User: One arginine stands out at this site, on a largely greasy helix of the target, a YraN family protein from Alphaproteobacteria. How does this 66-residue minibinder meet it?

Target: MARWIWWIMGVMHLICHRIYVRHVKTLSLNRMHSSTSYSKGLFAEFLARMYLRMHGCRIIKSRYITGRNTNRAEIDIIARYKDTLIFIEVKRRNNLQCAWDAITPTQAVRLRRAAETYIITHNWRGDARFDAIMVCGWKIHWIKNAI

Starting binder: QTEDERWAEKFNVTDERLEEYFDAFYNLLQRLVKEGKPEEAKEIGEFLESAPDDEVMEFLQKVAKQ

Predicted starting complex, target first:
Amino acid sequence: MARWIWWIMGVMHLICHRIYVRHVKTLSLNRMHSSTSYSKGLFAEFLARMYLRMHGCRIIKSRYITGRNTNRAEIDIIARYKDTLIFIEVKRRNNLQCAWDAITPTQAVRLRRAAETYIITHNWRGDARFDAIMVCGWKIHWIKNAI
Amino acid sequence: QTEDERWAEKFNVTDERLEEYFDAFYNLLQRLVKEGKPEEAKEIGEFLESAPDDEVMEFLQKVAKQ
Repeated sequence: MARWIWWIMGVMHLICHRIYVRHVKTLSLNRMHSSTSYSKGLFAEFLARMYLRMHGCRIIKSRYITGRNTNRAEIDIIARYKDTLIFIEVKRRNNLQCAWDAITPTQAVRLRRAAETYIITHNWRGDARFDAIMVCGWKIHWIKNAI
Repeated sequence: QTEDERWAEKFNVTDERLEEYFDAFYNLLQRLVKEGKPEEAKEIGEFLESAPDDEVMEFLQKVAKQ
């Protein structure tokens, strides 16, 4: 039997999916542009934030962007767990049994650059790591230390 | 205007509002479990699983105001 916290996560996933999918159907941008892919990306990031909070993380920042032009970099989620900052890439997949795609070298460079900028500008002195969260529909896999 | 669009207007649905609602809902369920009331959390979950979307939104709004 799953622990009560696992049951809470299951209920949250079910209710969140129902309501959030309906919300996305009403967005004008989704109806005008490849809305299915866009809306699934928004939902995946929302689910990832909820999942992190359920596991004791505090969400510090979403879609942290730094740099310009070819030096532009983005982190999907910055979270904190105790004295550790976690820089997170959210990946959406159609099938949980797909081979896990590692963070590519190009993505890793950009993620490290953005993380370094955040650490410096906020004078962070604690630990830091890079994680990935794979979202398949409403199911979540959290890959710690993905870089 | 679709039924989904009327629903979204009725509840003024935005990304930020939904995140606020689901954060409050999570905090409620977690609090009930920590207080030794997991059966109340279960009853709420079962109610919401079968409730129409309007009732779900009304409940979530009420929880977020607490």

Reply: That arginine is the target's R22, which forms salt bridges with binder D4 and D53 and touches binder W7. Nearby, the binder's helices cover a nonpolar stripe of target residues, including I8, M12, I15 and I19. All structures and outcomes here are computed predictions, not assay measurements.

User: Each round edits the parent sequence, the best design so far. Round 1 makes F22Y and M57A. True or false: variant and parent are predicted to bind about equally?

Reply: False; the variant is predicted to bind worse. Binder F22, in helix 2, nestles among target M12, I15, C16, I19, F46 and M50, while binder M57, in helix 4, touches I19. A hydroxyl may suit that oily pocket poorly, and alanine offers less surface, but no reliable pose emerges and the edits cannot be separated.

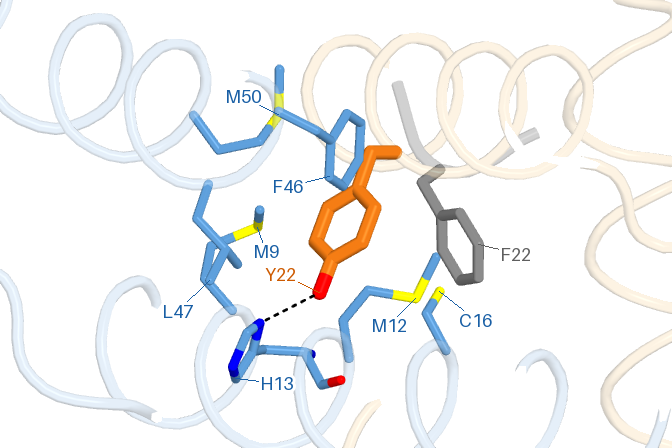
Binder F22Y near target M12, C16, F46 and M50, with the old side chain gray, the new one orange and target residues blue. Throughout, dashed lines are the polar contacts of just the one model drawn; the text counts only contacts that most of the models share.

User: Would round 2's L29Q make a stronger or weaker candidate?

Reply: Weaker, the prediction suggests. Binder L29, in helix 2, rests against target I8. The variant's placement is uncertain, but a polar amide is plausibly a poor partner for isoleucine.

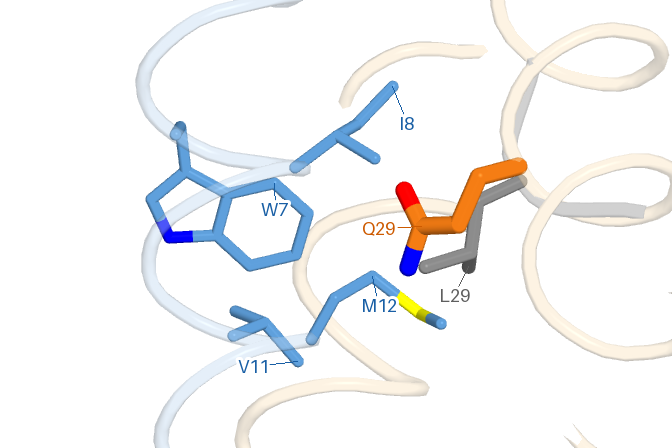
Binder L29Q overlaid on the parent's pose, near target I8 and M12.

User: Should round 3's F22V count as a predicted gain in binding?

Reply: No, it is predicted to lose binding. Valine keeps target M12, C16, F46 and M50 but no longer reaches I15 or I19, so it probably underfills the pocket. Contacts along binder helix 1 also rearrange.

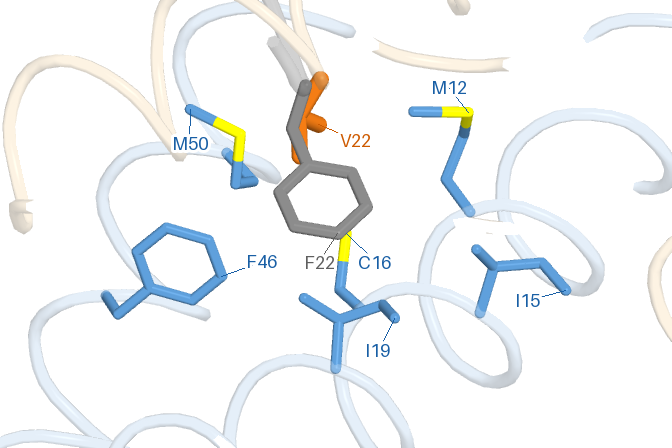
Binder F22V among target M12, I15, I19 and F46.

User: Round 4 makes L48F. The claim is that predicted binding stays about equal. True?

Reply: False; it is computed to be far worse. Binder L48, in helix 3, lies against target I15, with a backbone hydrogen bond to R18. A rigid ring may not fit there, though no trustworthy pose confirms this.

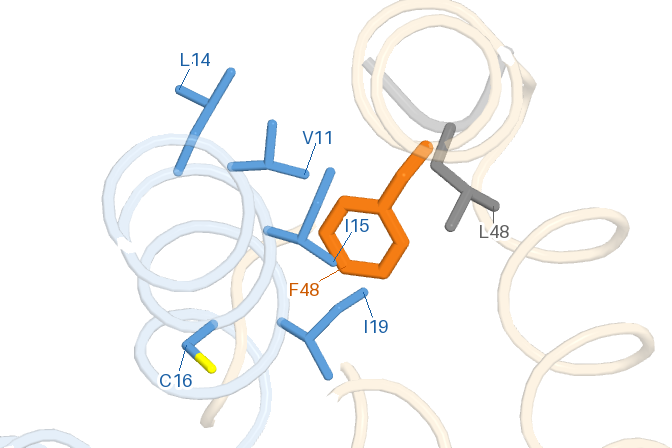
Binder L48F overlaid on the parent's pose, near target L14 and I15.

User: Round 5 combines F22Y and V56Q. Stronger or weaker?

Reply: Much weaker, by prediction, and without a dependable pose. Binder V56, in helix 4, touches target I19, as binder F22 does. Both edits add polarity around that isoleucine, which may be costly. Tyrosine at 22 has now appeared in two losing variants, but never alone.

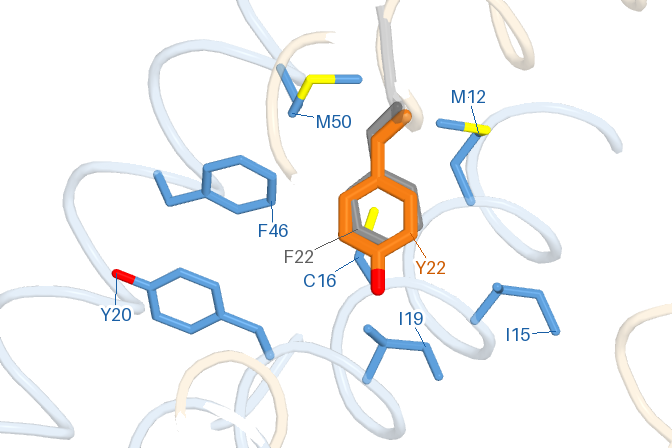
Binder F22Y overlaid on the parent's pose, near target M12, I19 and F46.

User: Is round 6, D4L with A41Q, expected to gain binding?

Reply: No, a large loss is expected. Leucine cannot keep the salt bridge from binder D4, in helix 1, to target R22. Glutamine adds polar bulk where binder A41, in helix 3, meets target W7. Either could matter, and the variant has no convincing pose.

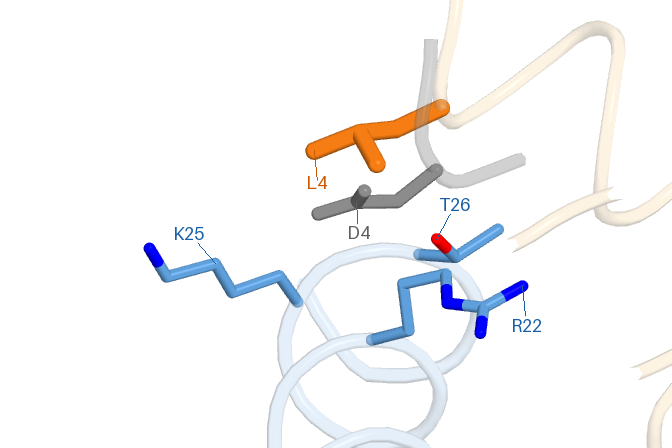
Binder D4L near target R22, K25 and T26.

User: Round 7 makes W7M in the binder. True or false: it is modelled to bind about as well as the parent?

Reply: False; it is modelled to bind worse. Binder W7, in helix 1, lies against target I19 and R22. A broad ring can cover both a greasy side chain and an arginine, which slender methionine probably does less well. The new contacts are uncertain.

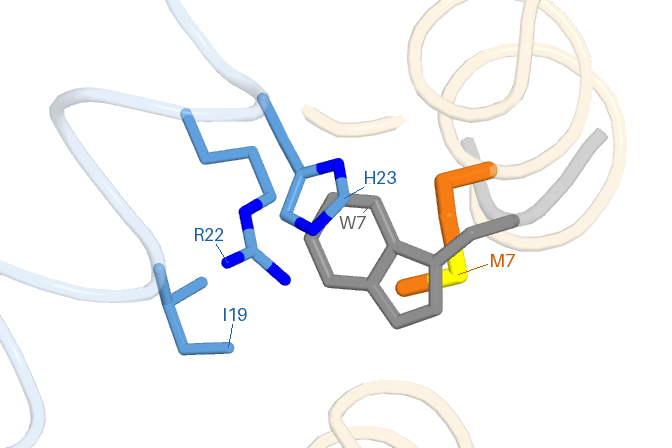
Binder W7M near target I19, R22 and H23.

User: Would round 8's W7F and K42E make a stronger or weaker candidate?

Reply: Weaker, according to the model, which finds no firm pose. Phenylalanine offers target I19 and R22 a smaller ring. Binder K42, in helix 3, leans on the target's own W7, and glutamate shortens that side chain and reverses its charge. Neither edit can be singled out.

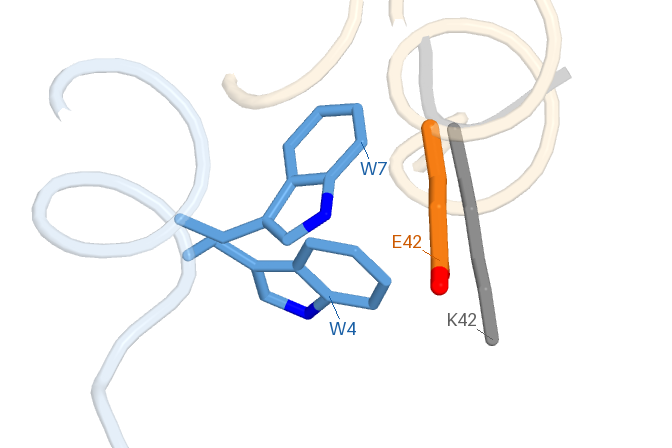
Binder K42E overlaid on the parent's pose, near target W4 and W7.

User: Does round 9, D4W with F25L, count as a gain?

Reply: No, predicted binding falls sharply. Tryptophan removes a charge that pairs with target R22, while leucine shrinks binder F25, which covers target V11, M12 and I15 from helix 2. Both are plausible costs, but the variant cannot be placed with confidence.

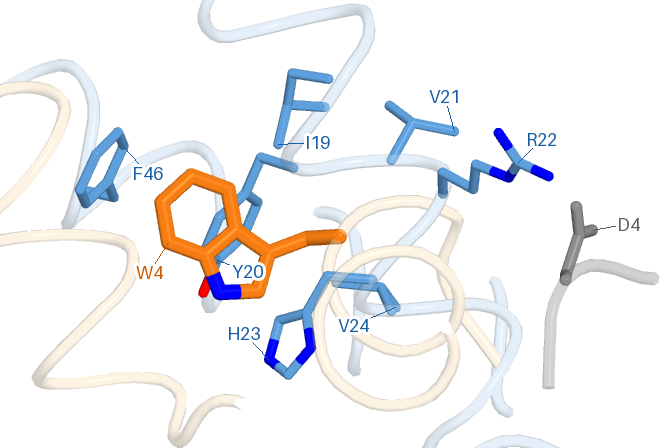
Binder D4W overlaid on the parent's pose, near target R22 and H23.

User: Round 10 makes V56Y. Claim: variant and parent bind about equally.

Reply: True, as predicted. Tyrosine keeps valine's contact with target I19, adds I15, and hydrogen bonds to the backbone of I15 and C16. However, binder L29 loses target I8, binder K42 loses target W7, and binder E5 loses its salt bridge to target R31. Gains and losses may cancel, and the parent stays.

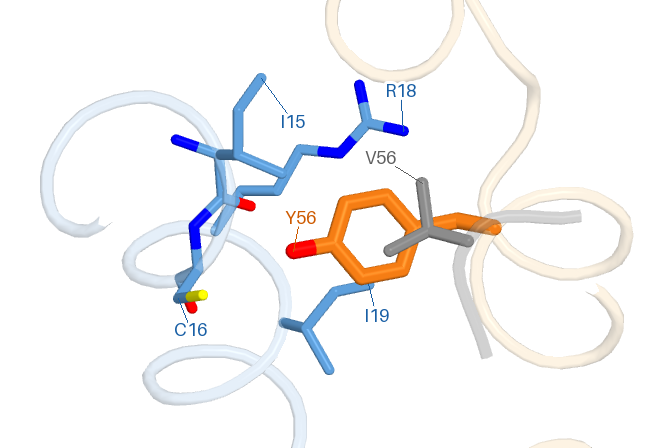
Binder V56Y near target I15, C16 and I19.

User: Is round 11's L29I a stronger or weaker candidate?

Reply: Stronger, the prediction says, and it becomes the parent sequence. Isoleucine keeps target I8 and also reaches M12. Unlike glutamine, it stays nonpolar, and its branching may fit the stripe better than leucine's. The pose shifts too: binder E3 and D4 gain salt bridges to target R22 and K25, respectively, while binder E5 loses target T26 and R31. The benefit may therefore extend beyond one contact.

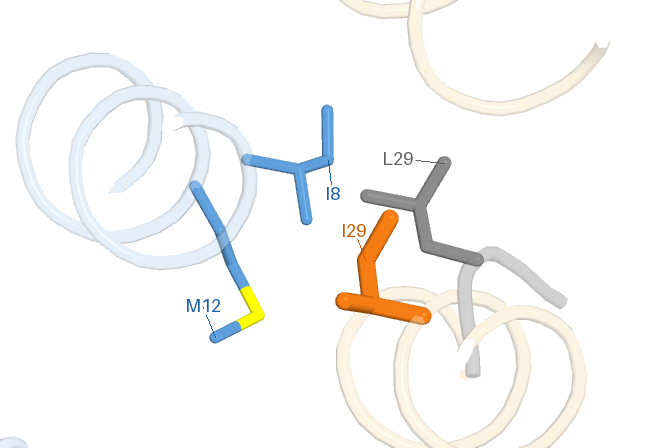
Binder L29I beside target I8 and M12.

User: Should round 12, Y26F with D53P, be considered a gain?

Reply: No, the computed loss is large. In the new parent, binder Y26, in helix 2, touches target M12 and C16. Binder D53, in helix 4, pairs with target R18 and R22 and touches I19. Phenylalanine drops a hydroxyl, while proline removes the charge and constrains the backbone. Losing the salt bridges is a reasonable suspect, but no reliable pose tests that idea.

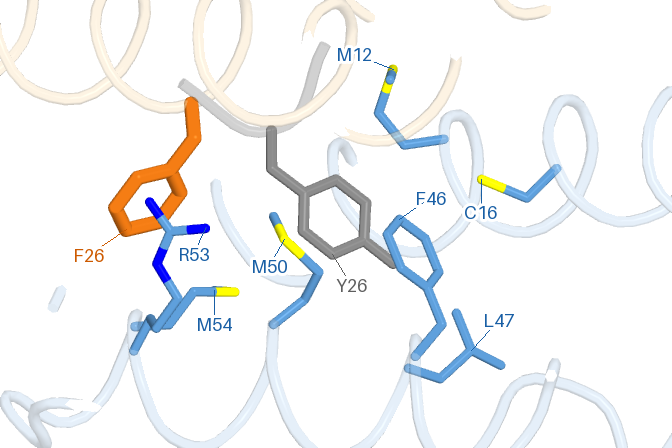
Binder Y26F near target M12, C16, M50 and M54.

User: Round 13 makes F25L alone. True or false: predicted binding is about equal to the parent's?

Reply: False; it is predicted to be worse. Binder F25 spans target M12, I15 and C16, whereas leucine reaches only M12. The larger ring seems to cover this patch better, and neighbouring contacts gained by binder L18 and F22 apparently do not compensate.

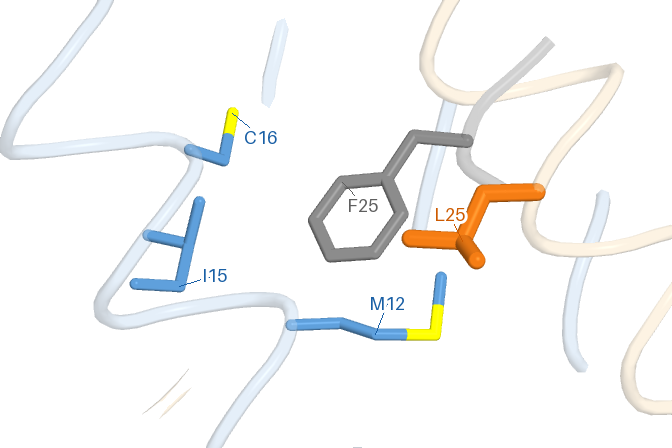
Binder F25L near target M12, I15 and C16.

User: Round 14 pairs Y26F with P52S. Stronger or weaker?

Reply: Much stronger, by prediction, and both edits enter the parent sequence. Binder residue 26 goes from touching target M12 and C16 to sitting among M9, M12, M50, R53 and M54. Shedding the hydroxyl may suit this methionine-rich hollow. Binder residue 52, in a loop, only grazes target R18 before and after, though serine could loosen the backbone. Binder N12 and V13 also gain hydrogen bonds to target R31 and N30, while binder E19 loses its salt bridge to target R49. Neither edit earns sole credit, but the result suggests that D53P is the liability in round 12.

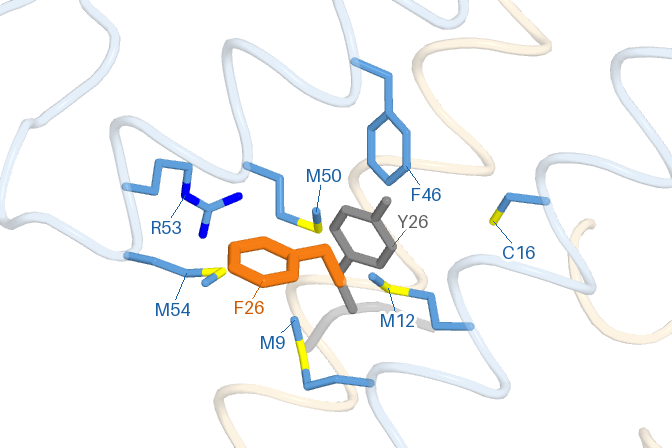
Binder Y26F among target M9, M12, M50, R53 and M54.

User: Is round 15, D15Q with F25K, a predicted gain?

Reply: No, it is a steep predicted loss. Binder D15, in helix 2, hydrogen bonds to target H23 and S39 and nestles against Y38 and L42, while binder F25 covers target M12 and C16. The variant adopts a different pose, with Q15 on target P105 and K25 paired with target E116. Removing a polar anchor and charging a greasy contact may together make the original site unattractive.

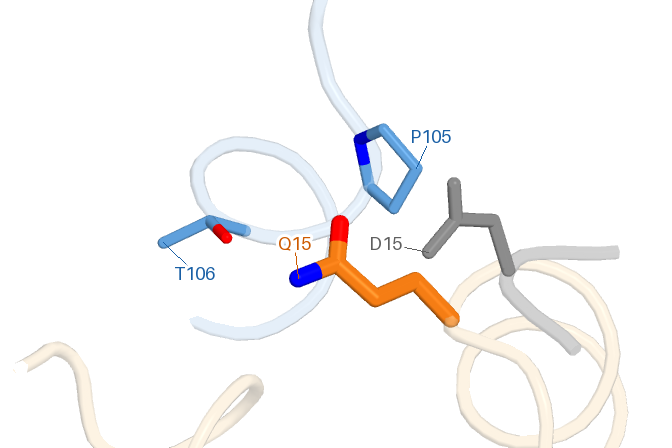
Binder D15Q near target P105 and T106, with the old binder overlaid on the new pose.

User: Round 16 makes N12M and E16R. Claim: the two designs bind about equally.

Reply: False; the variant is expected to bind far worse. Binder N12, in a loop, hydrogen bonds to the backbone of target R31 and touches M32. Binder E16, in helix 2, hydrogen bonds to target Y38. Neither replacement holds a lasting target contact, which suggests that this edge depends on well-matched polar groups.

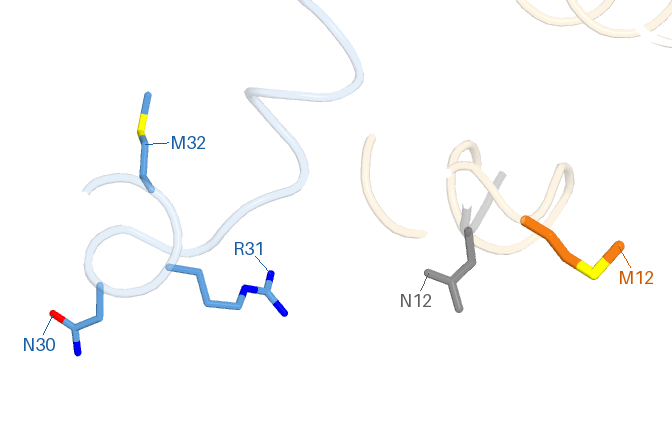
Binder N12M near target N30, R31 and M32.

User: Would round 17's D4E and V33M make a stronger or weaker candidate?

Reply: Far weaker, the model indicates. Binder D4 forms salt bridges with target R22 and K25, but the longer glutamate keeps only the one to R22. At the end of binder helix 2, methionine touches target W4 and I5, just as valine does. Binder N12 also loses its hydrogen bond to target R31. These changes do not fully explain so large a drop.

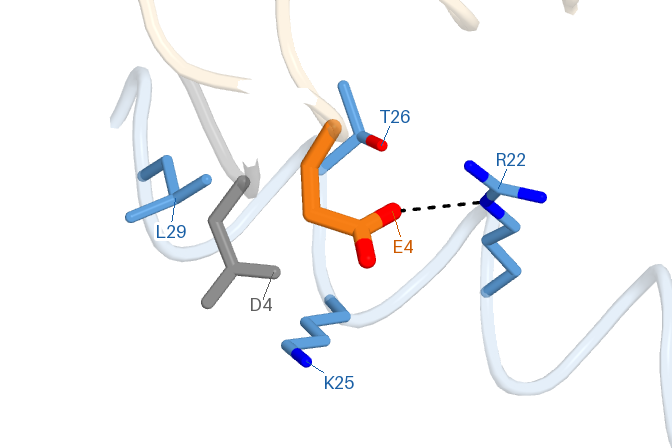
Binder D4E near target R22, K25, T26 and L29.

User: Which design is best overall?

Reply: The round 14 design, carrying L29I, Y26F and P52S. It is predicted to bind far better than the start, with a confidently modelled interface.

Final binder: QTEDERWAEKFNVTDERLEEYFDAFFNLIQRLVKEGKPEEAKEIGEFLESASDDEVMEFLQKVAKQ

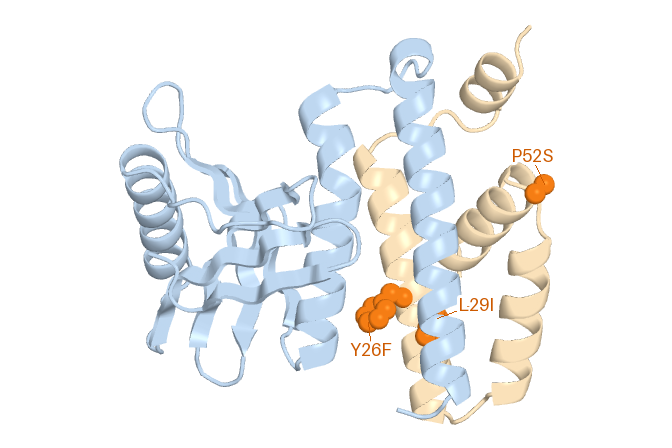
The final complex, with the target pale blue, the binder pale orange and side chains that differ from the start as orange spheres.

User: What does this target want from a binder?

Reply: The predictions favor a nonpolar core contributed by binder helix 2. That means phenylalanine at 22 against target C16, I19 and F46, phenylalanine at 25 over M12 and C16, and isoleucine at 29 against I8, M9 and M12. Phenylalanine at 26, among the target's methionines, is favored together with serine at 52. Alongside these, the predictions prefer binder W7 against target I19 and R22, and binder L48 against target I15. Binder position 56 tolerates valine or tyrosine.

Around the rim, they favor binder D4 and D53 facing target R18, R22 and K25, and the hydrogen bonds of binder N12, D15 and E16, although that evidence comes from paired edits. They disfavor smaller side chains at binder positions 7, 22 and 25, glutamine at 29, phenylalanine at 48 and, less certainly, any loss of the acids beside the target's R22.